A helical tryptophan, followed closely by a strand with both basic and aliphatic side chains, distinguishes the site on the methyltransferase target considered here. The binder is a 65-residue minibinder. All structures are computed, and every statement about binding is a prediction drawn from a modelled interface rather than a measurement.

Target sequence: MSLRILGGRAKGRPLKVPESARPSGARIRKSLFDLLQSRRPPEGSRPVVFVDLHGGSGAIGLEAASRGYRVTMVEKEGRSVKALEQNARDLDLWREVRILKGDAGALIGRLEQADIVFSDPPYEQDIPLLTEQILGSTLLAPGGMLIAQHDKRVSPPDVPGFERETRHYGSNSLSIYTAASLEPA

Starting binder sequence: MLKNYEFLYELEKKYKDSEKFLEIFKKKANEMFPDIQFVNNAGPAVLSKEEFIKLFKEVEKEFLK

Backbone model:
């Protein structure tokens, strides 16, 4: 089954997802990118850096690239990397995106500082520890946000120094972390 | 500490349309930094300024033979 790119220069073009992969639903992808367009649009005087730590077949990272974000994707599983490469080539995004094969946690200390970090690890029990690791590192640029997709039954951590907003989309949720304000508006 | 990523991206653009250059770049990146597995030309996203410049010089040297 294929998904379609929802916006940007590849809008309407198919993205192939292996049968064994867990596909992102169109509603959660649309809601994510509507939120990003509102809060951190790709247009501006400098590139907006988007890191997808769990690229899969590219449903999130290639959508971001289509919309004009500067995208780096990390994927550990070799078959997923092959699918990601094929999709990036088929969408004419291969030369626009940066793709690394490896463990997200191992690469946090080397990756380009990012305005937006997306996390969707394959094992739900990893979400609290990885979330704390990302927020405790320098990966997020000042004013940046971490967006973690997780099963609604997973309790996302509260992390000192960060505000969390969680939104529910059926059986899945998005938890959005931004640095806590020291002054009320 | 913030990295100067824009310099690295601008340097990469010099040959970005050459398939030959990109193939040499990927090959050398994986040889020089074997603990990082580059799927494509991801150097600016993951290498320090010094590492990227060293890599770029080696790739350019081979490309221009």
């Amino acid at each position: 089954m294929s998904l379609r790119i929802l916006g940007g220069r590849a809008k309407g073009r198919p993205l192939k997802v292996p049968e064994s992969a867990r596909p992102s639903g169109a509603r959660i992808r649309k809601s994510l990118f509507d939120l990003l367009q509102s809060r951190r649009p790709p247009e501006g005087s400098r590139p907006v850096v988007f890191v997808d730590l769990h690229g899969g077949s590219g449903a999130i990272g290639l959508e971001a690239a289509s919309r004009g974000y500067r995208v780096t994707m990390v994927e550990k599983e070799g078959r997923s990397v092959k699918a990601l490469e094929q999709n990036a080539r088929d969408l004419d995004l291969w030369r626009e995106v940066r793709i690394l094969k490896g463990d997200a946690g191992a690469l946090i200390g080397r990756l380009e500082q990012a305005d937006i970090v997306f996390s969707d690890p394959p094992y739900e029990q990893d979400i609290p520890l990885l979330t704390e690791q990302i927020l405790g590192s320098t990966l997020l640029a000042p004013g940046g946000m971490l967006i973690a997709q997780h099963d609604k039954r997973v309790s996302p951590p509260d992390v000192p120094g960060f505000e969390r907003e969680t939104r529910h989309y059926g059986s899945n949720s998005l938890s959005i972390y931004t640095a806590a304000s020291l002054e009320p508006a | 500490m913030l990295k100067n990523y824009e310099f690295l991206y601008e340097l990469e653009k010099k040959y970005k349309d050459s398939e030959k250059f990109l193939e040499i770049f990927k090959k050398k990146a994986n040889e020089m930094f074997p603990d990082i597995q580059f799927v494509n030309n991801a150097g600016p996203a993951v290498l320090s300024k010094e590492e990227f410049i060293k890599l770029f010089k080696e790739v350019e040297k081979e490309f221009l033979k």

In the starting model, a long binder loop runs along target strand R98–K101, helix 1 lies against target R70 and E112, and helix 2 meets target R95. Each candidate carries binder substitutions and is compared with the baseline, the best design so far, from which it is made.

The first candidate is L2F/F38I/N41V, all in loops. L2 rests on target Q113 and F38 on target L100, while N41 grazes target R98. Predicted engagement of the target wanes sharply, and the set is discarded. I38 still meets target L100, but F2 hardly reaches target Q113, and binder D17 loses its salt bridge to target R95. No single substitution can be blamed.

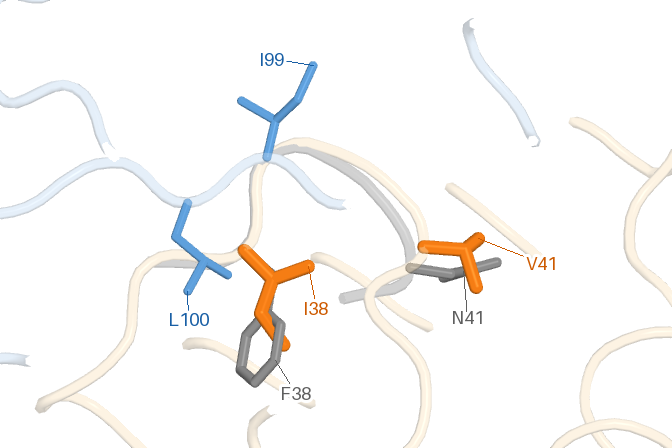
F38I and N41V near target I99 and L100, with old side chains gray, new ones orange and target residues blue. Each close-up shows one of several predicted models, with close polar atoms joined by dashes; the discussion ignores those that don't recur across predictions.

I36L alters a loop residue lying against target R110. In terms of predicted binding, it is neither a gain nor a loss, and I36 stays. Leucine makes the same contact, suggesting that either isomer can cover the arginine's aliphatic stem.

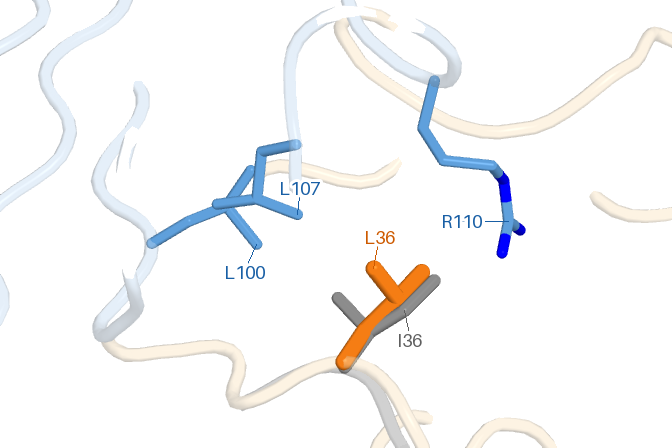
I36L with target L100, L107 and R110.

In Y5F/Q37D/A42G, Y5 of helix 1 contacts target E112, loop residue Q37 pairs its backbone with target K101, and loop residue A42 sits on target R98 and L100. When these substitutions enter the binder, predicted affinity falls steeply, and none is kept. The variant cannot be placed reliably on the target, so no contacts are available to explain why.

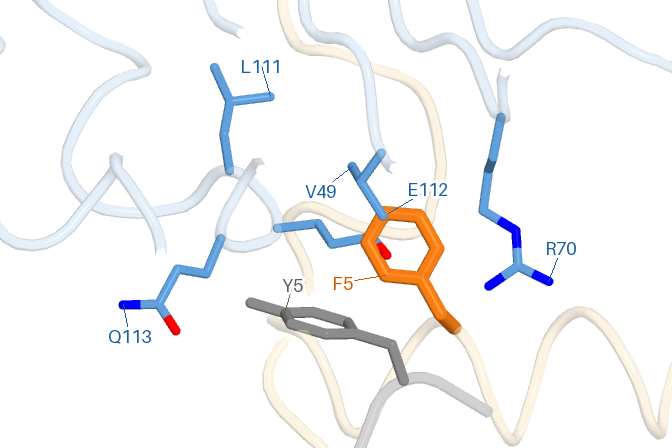
Y5F, overlaid on the baseline pose, with target R70, L111, E112 and Q113.

E6F/N40L/E51L replaces polar side chains with hydrophobic ones. E6 in helix 1 and E51 in helix 3 form salt bridges with target R70 and R110, respectively, and loop residue N40 hydrogen-bonds to the target backbone at W94, V97 and I99. The variant's modelled grip is far looser, and it is rejected. The pose shifts, both bridges disappear, and L40 hydrogen-bonds only through its backbone, to target I99. Any of these losses may contribute.

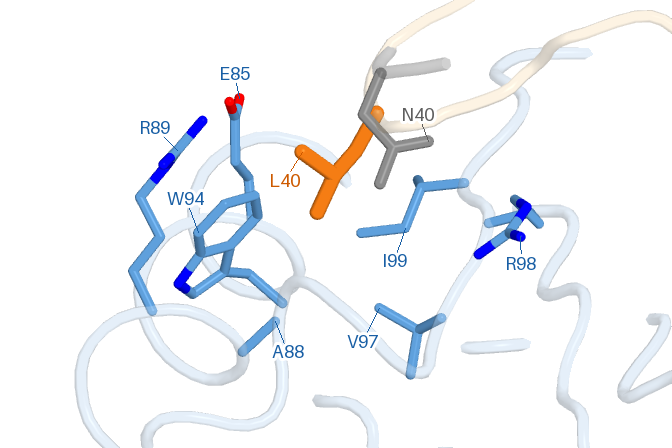
N40L with target W94, V97, R98 and I99.

V59A shortens a helix 3 residue that has no stable contact with the target. As a result, predicted affinity is gained, and V59A joins the baseline. A59 also stays off the interface, and binder D17 loses its bridge to target R95, so the contacts do not explain the gain.

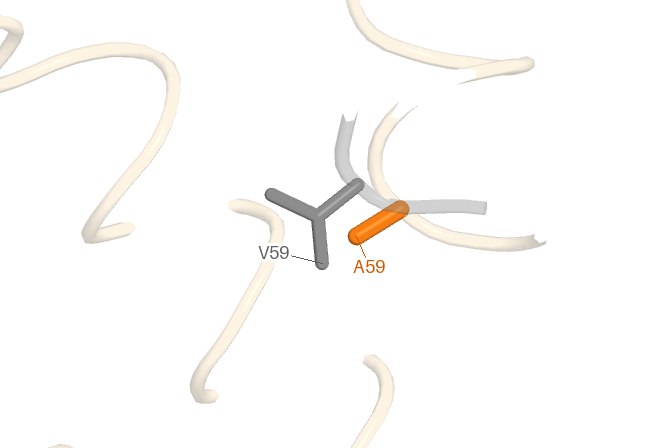
V59A, with no target residue near enough to draw.

Y9E replaces a helix 1 tyrosine that lies against target R70, R98 and E112 and hydrogen-bonds to the last. Modelled engagement wanes, so Y9 is retained. E9 only brushes target R70, and binder E6 loses hold of target P47 and R70. The ring probably supplies a broad surface that a negative charge cannot replace, even beside arginines.

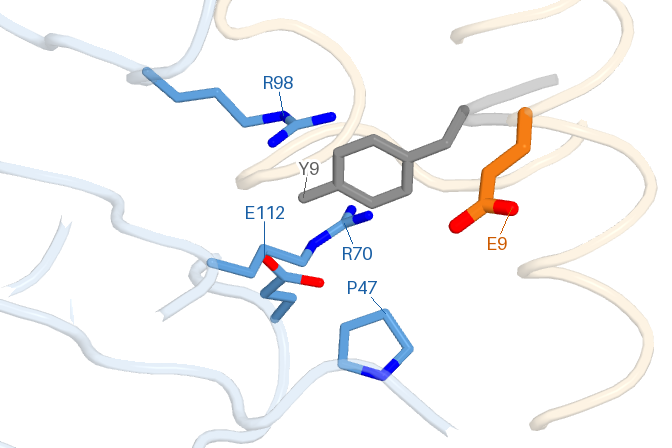
Y9E with target P47, R70, R98 and E112.

F38W enlarges the loop aromatic resting on target L100. For predicted binding, this is a large step backward, and F38 remains. W38 scarcely reaches target L100, and helix 1 contacts rearrange, with binder E12 replacing E6 as the partner of target R70. The indole may be too bulky to seat as the phenyl ring does.

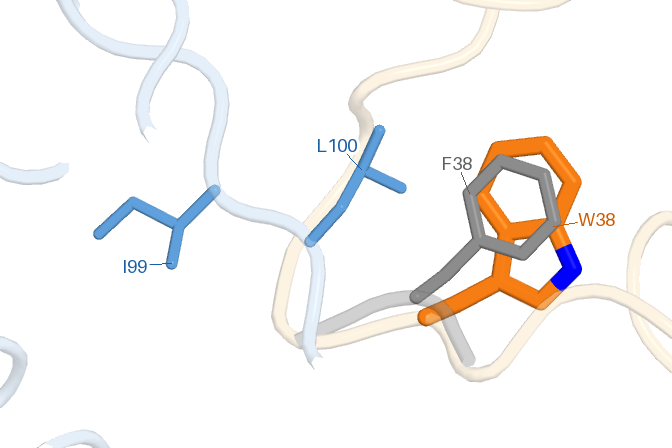
F38W beside target I99 and L100.

Y5K changes the helix 1 residue lying against target E112. With lysine in place, predicted affinity rises, and Y5K is carried forward. K5 keeps that contact. Its positive charge plausibly complements the glutamate, although no salt bridge is modelled.

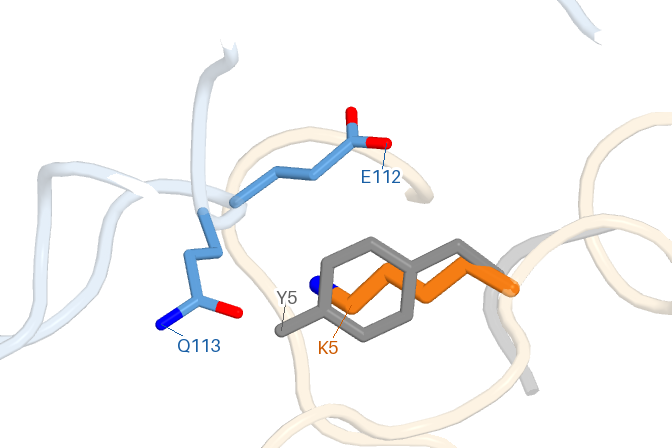
Y5K beside target E112 and Q113.

E6Q/F33N/A42I alters the glutamate bridging to target R70, a loop phenylalanine grazing target R110, and the alanine over target R98 and L100. The computed grip is much looser, and the baseline stands. N33 gains a hydrogen bond to target R110, but binder E51 loses its bridge there, and neither Q6 nor I42 holds a stable contact. Lost charge at position 6 and crowding at 42 are both plausible causes.

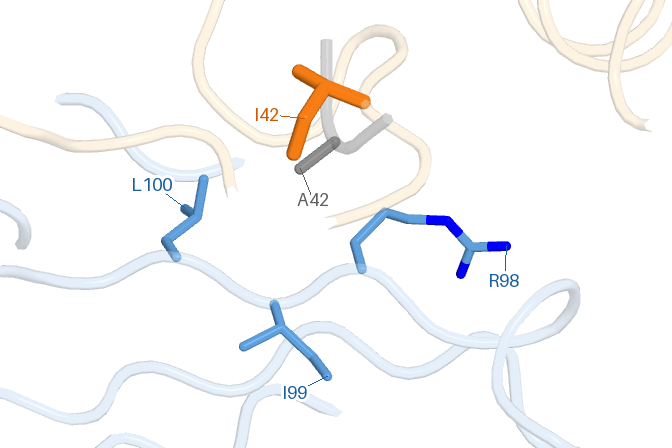
A42I with target R98, I99 and L100.

In E12K/L22Q/Q37N, E12 of helix 1 forms a salt bridge with target R98, L22 of helix 2 leans on target R95, and Q37 pairs with target K101. The combination brings a gain in predicted affinity and becomes the baseline. Q22 and N37 preserve their predecessors' contacts, while K12 puts a like charge near target R98. That arginine now hydrogen-bonds to binder Y9 and contacts binder N40, and binder V46 shifts its packing from target R110 to L111. These adjustments may outweigh the lost bridge, but the credit cannot be divided among the substitutions.

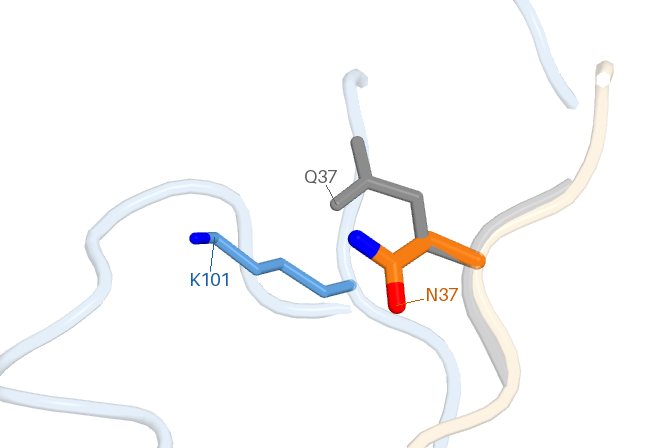
Q37N beside target K101.

N41E introduces an acid at a loop position that lightly touches target R98. Predicted engagement wanes markedly, and N41 is kept. E41 touches the arginine just as lightly and forms no salt bridge, leaving the decline unexplained by contacts.

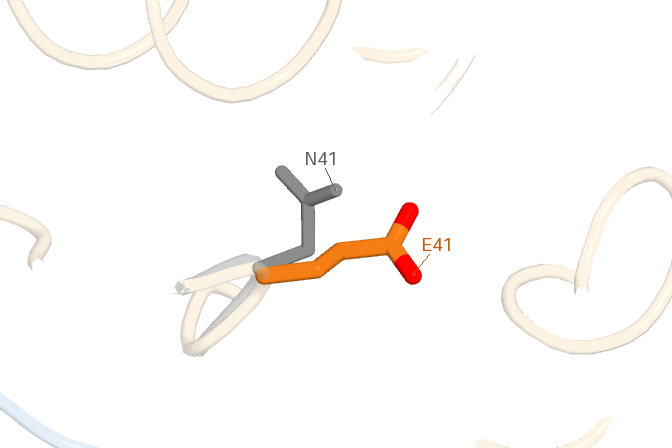
N41E, with no target residue close enough to be shown.

K12G/F38I/A42E replaces the lysine near target R98, the phenylalanine on target L100 and the alanine touching both. In modelled binding, it is a major step backward and is dropped. No reliable bound arrangement emerges. Glycine could destabilize helix 1 and glutamate could crowd the alanine's site, but neither effect is isolated.

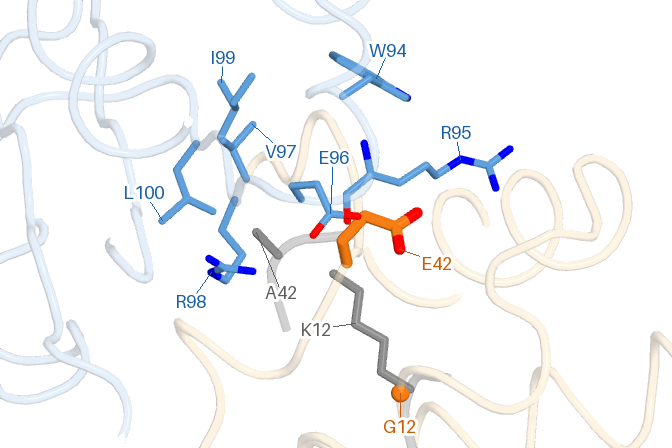
A42E and K12G, overlaid on the baseline pose, with target W94 through L100.

L47G removes a loop side chain that only skims target R110. When it is introduced, expected affinity falls, so L47 stays. Binder D35 takes over from E51 in bridging to target R110, and binder N40 loses contact with target R98. A more flexible loop may account for these indirect changes.

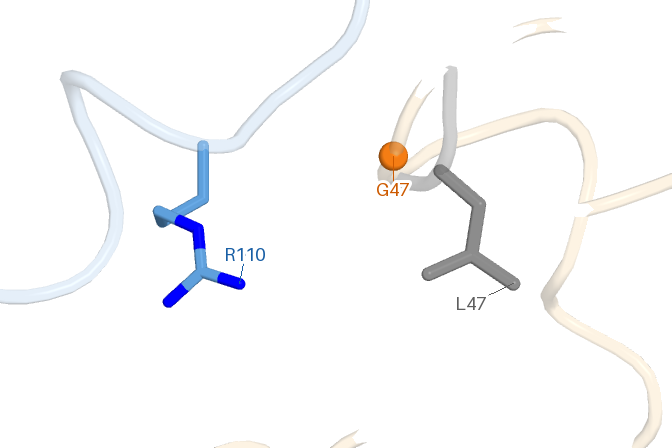
L47G near target R110.

N40W places an indole where asparagine hydrogen-bonds to the target backbone at W94, V97 and I99. The predicted grip is far looser, and the candidate is set aside. W40 still bonds to target W94 and, through its backbone, I99, but no longer to V97. Binder F38 also leaves target L100, and binder Y9 loses its bond to target R98. The ring apparently cannot reproduce the small amide's bonding geometry.

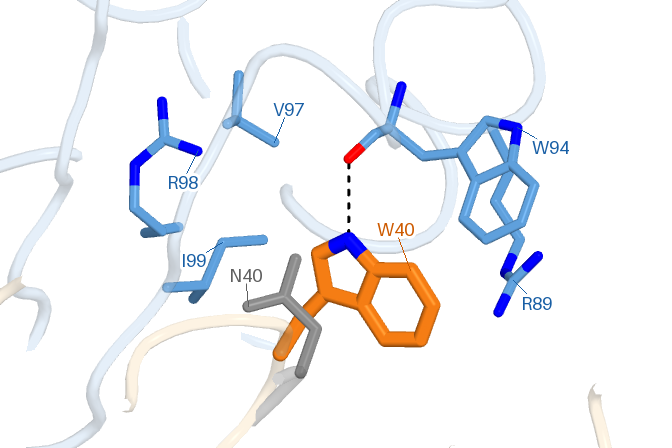
N40W with target R89, W94, V97, R98 and I99.

E6M changes the helix 1 glutamate that touches target P47 and pairs with target R70. Predicted affinity is lost as a result, and E6 is retained. M6 makes no lasting target contact, as with phenylalanine and glutamine earlier, which suggests that charge holds this side chain at the interface.

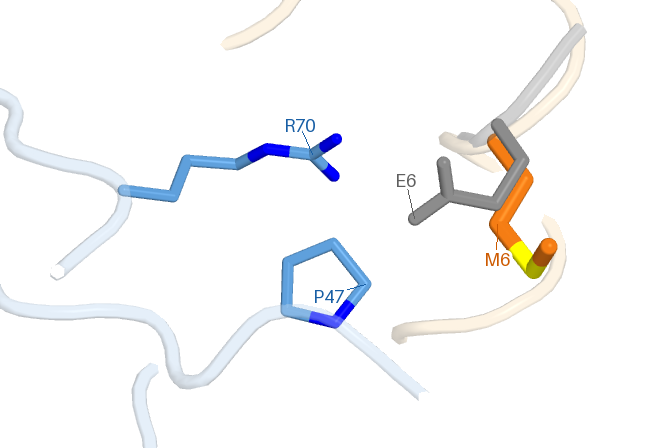
E6M with target P47 and R70.

N40G deletes the amide side chain that bonds to the target backbone and nestles against target W94, R98 and I99. Computed engagement wanes greatly, leaving the baseline unchanged. G40 offers only a backbone hydrogen bond to target I99. Binder N41 picks up bonds to target W94 and V97, apparently without compensating. Since both larger and smaller replacements fare poorly, the amide itself probably matters.

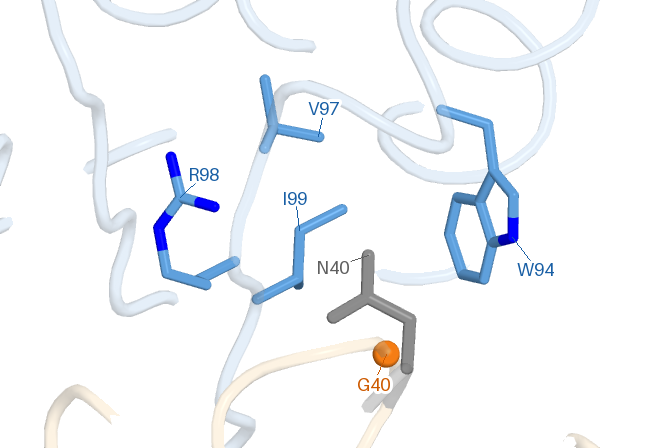
N40G with target W94, V97, R98 and I99.

A45V enlarges a loop alanine that fits against target T72 and R98 and shares a backbone hydrogen bond with target E112. In predicted binding, it is a large step backward and is not adopted. V45 merely grazes target R98, the backbone bond is gone, and binder E6, Y9 and V46 each lose packing. The branched side chain likely prevents the loop from approaching closely.

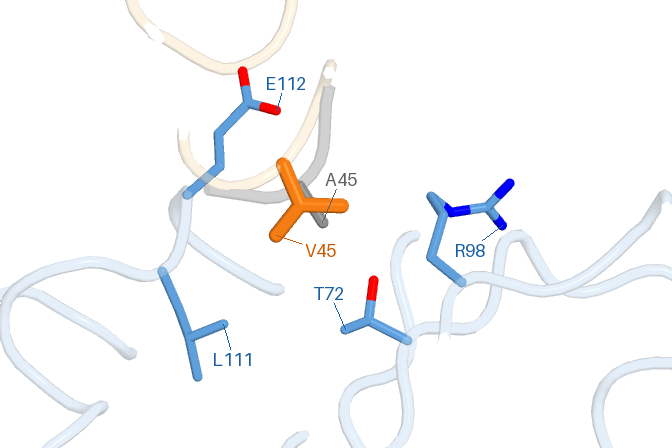
A45V with target T72, R98, L111 and E112.

N37S shortens the loop residue that lies on target K101 and pairs with its backbone. With serine in place, predicted affinity holds, and the baseline keeps N37. S37 preserves both interactions, consistent with a position that works mainly through its backbone.

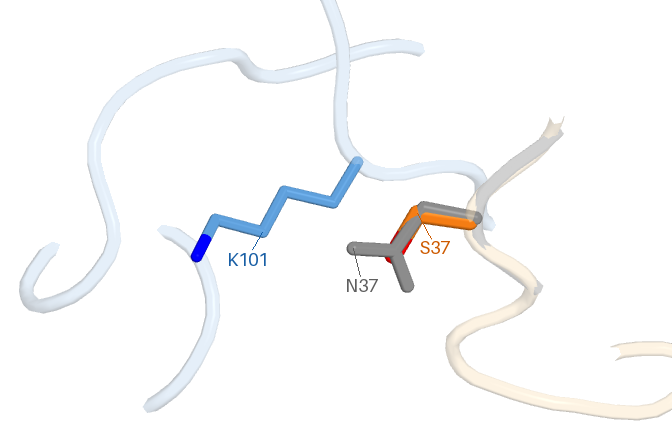
N37S beside target K101.

The best design overall is Y5K/E12K/L22Q/Q37N/V59A, which has a confidently modelled interface and is predicted to bind far better than the starting binder.

Final binder sequence: MLKNKEFLYELKKKYKDSEKFQEIFKKKANEMFPDINFVNNAGPAVLSKEEFIKLFKEAEKEFLK

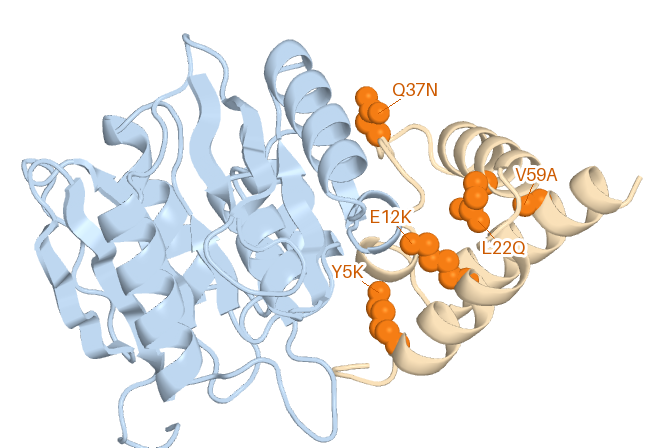
The final complex, with the target pale blue, the binder pale orange and side chains that differ from the start as orange spheres.

Against this target, the predictions favor a binder loop fitted closely to target strand R98–K101. Binder positions 37 and 39 pair with its backbone, and binder V39 also packs against target V81 and W94. Position 40 calls for asparagine to bond with the target backbone, and position 38 for phenylalanine over target L100. Alanine is preferred at 45 and probably at 42, although the latter is varied only in combinations. Position 36 accepts isoleucine or leucine, and 37 accepts asparagine or serine.

Around the loop, the predictions favor an acid at binder position 6 for target R70, tyrosine at 9 across target R70, R98 and E112, and lysine at 5 beside target E112. Binder E19 and E51 supply further salt bridges to target R95 and R110, and alanine at 59 helps without a stable target contact. The models disfavor added bulk at 38 or 45, replacement of the amide at 40, loss of the charge at 6 and glycine at 47. They also disfavor glutamate at 9 or 41, so a nearby target arginine is not sufficient reason to introduce an acid.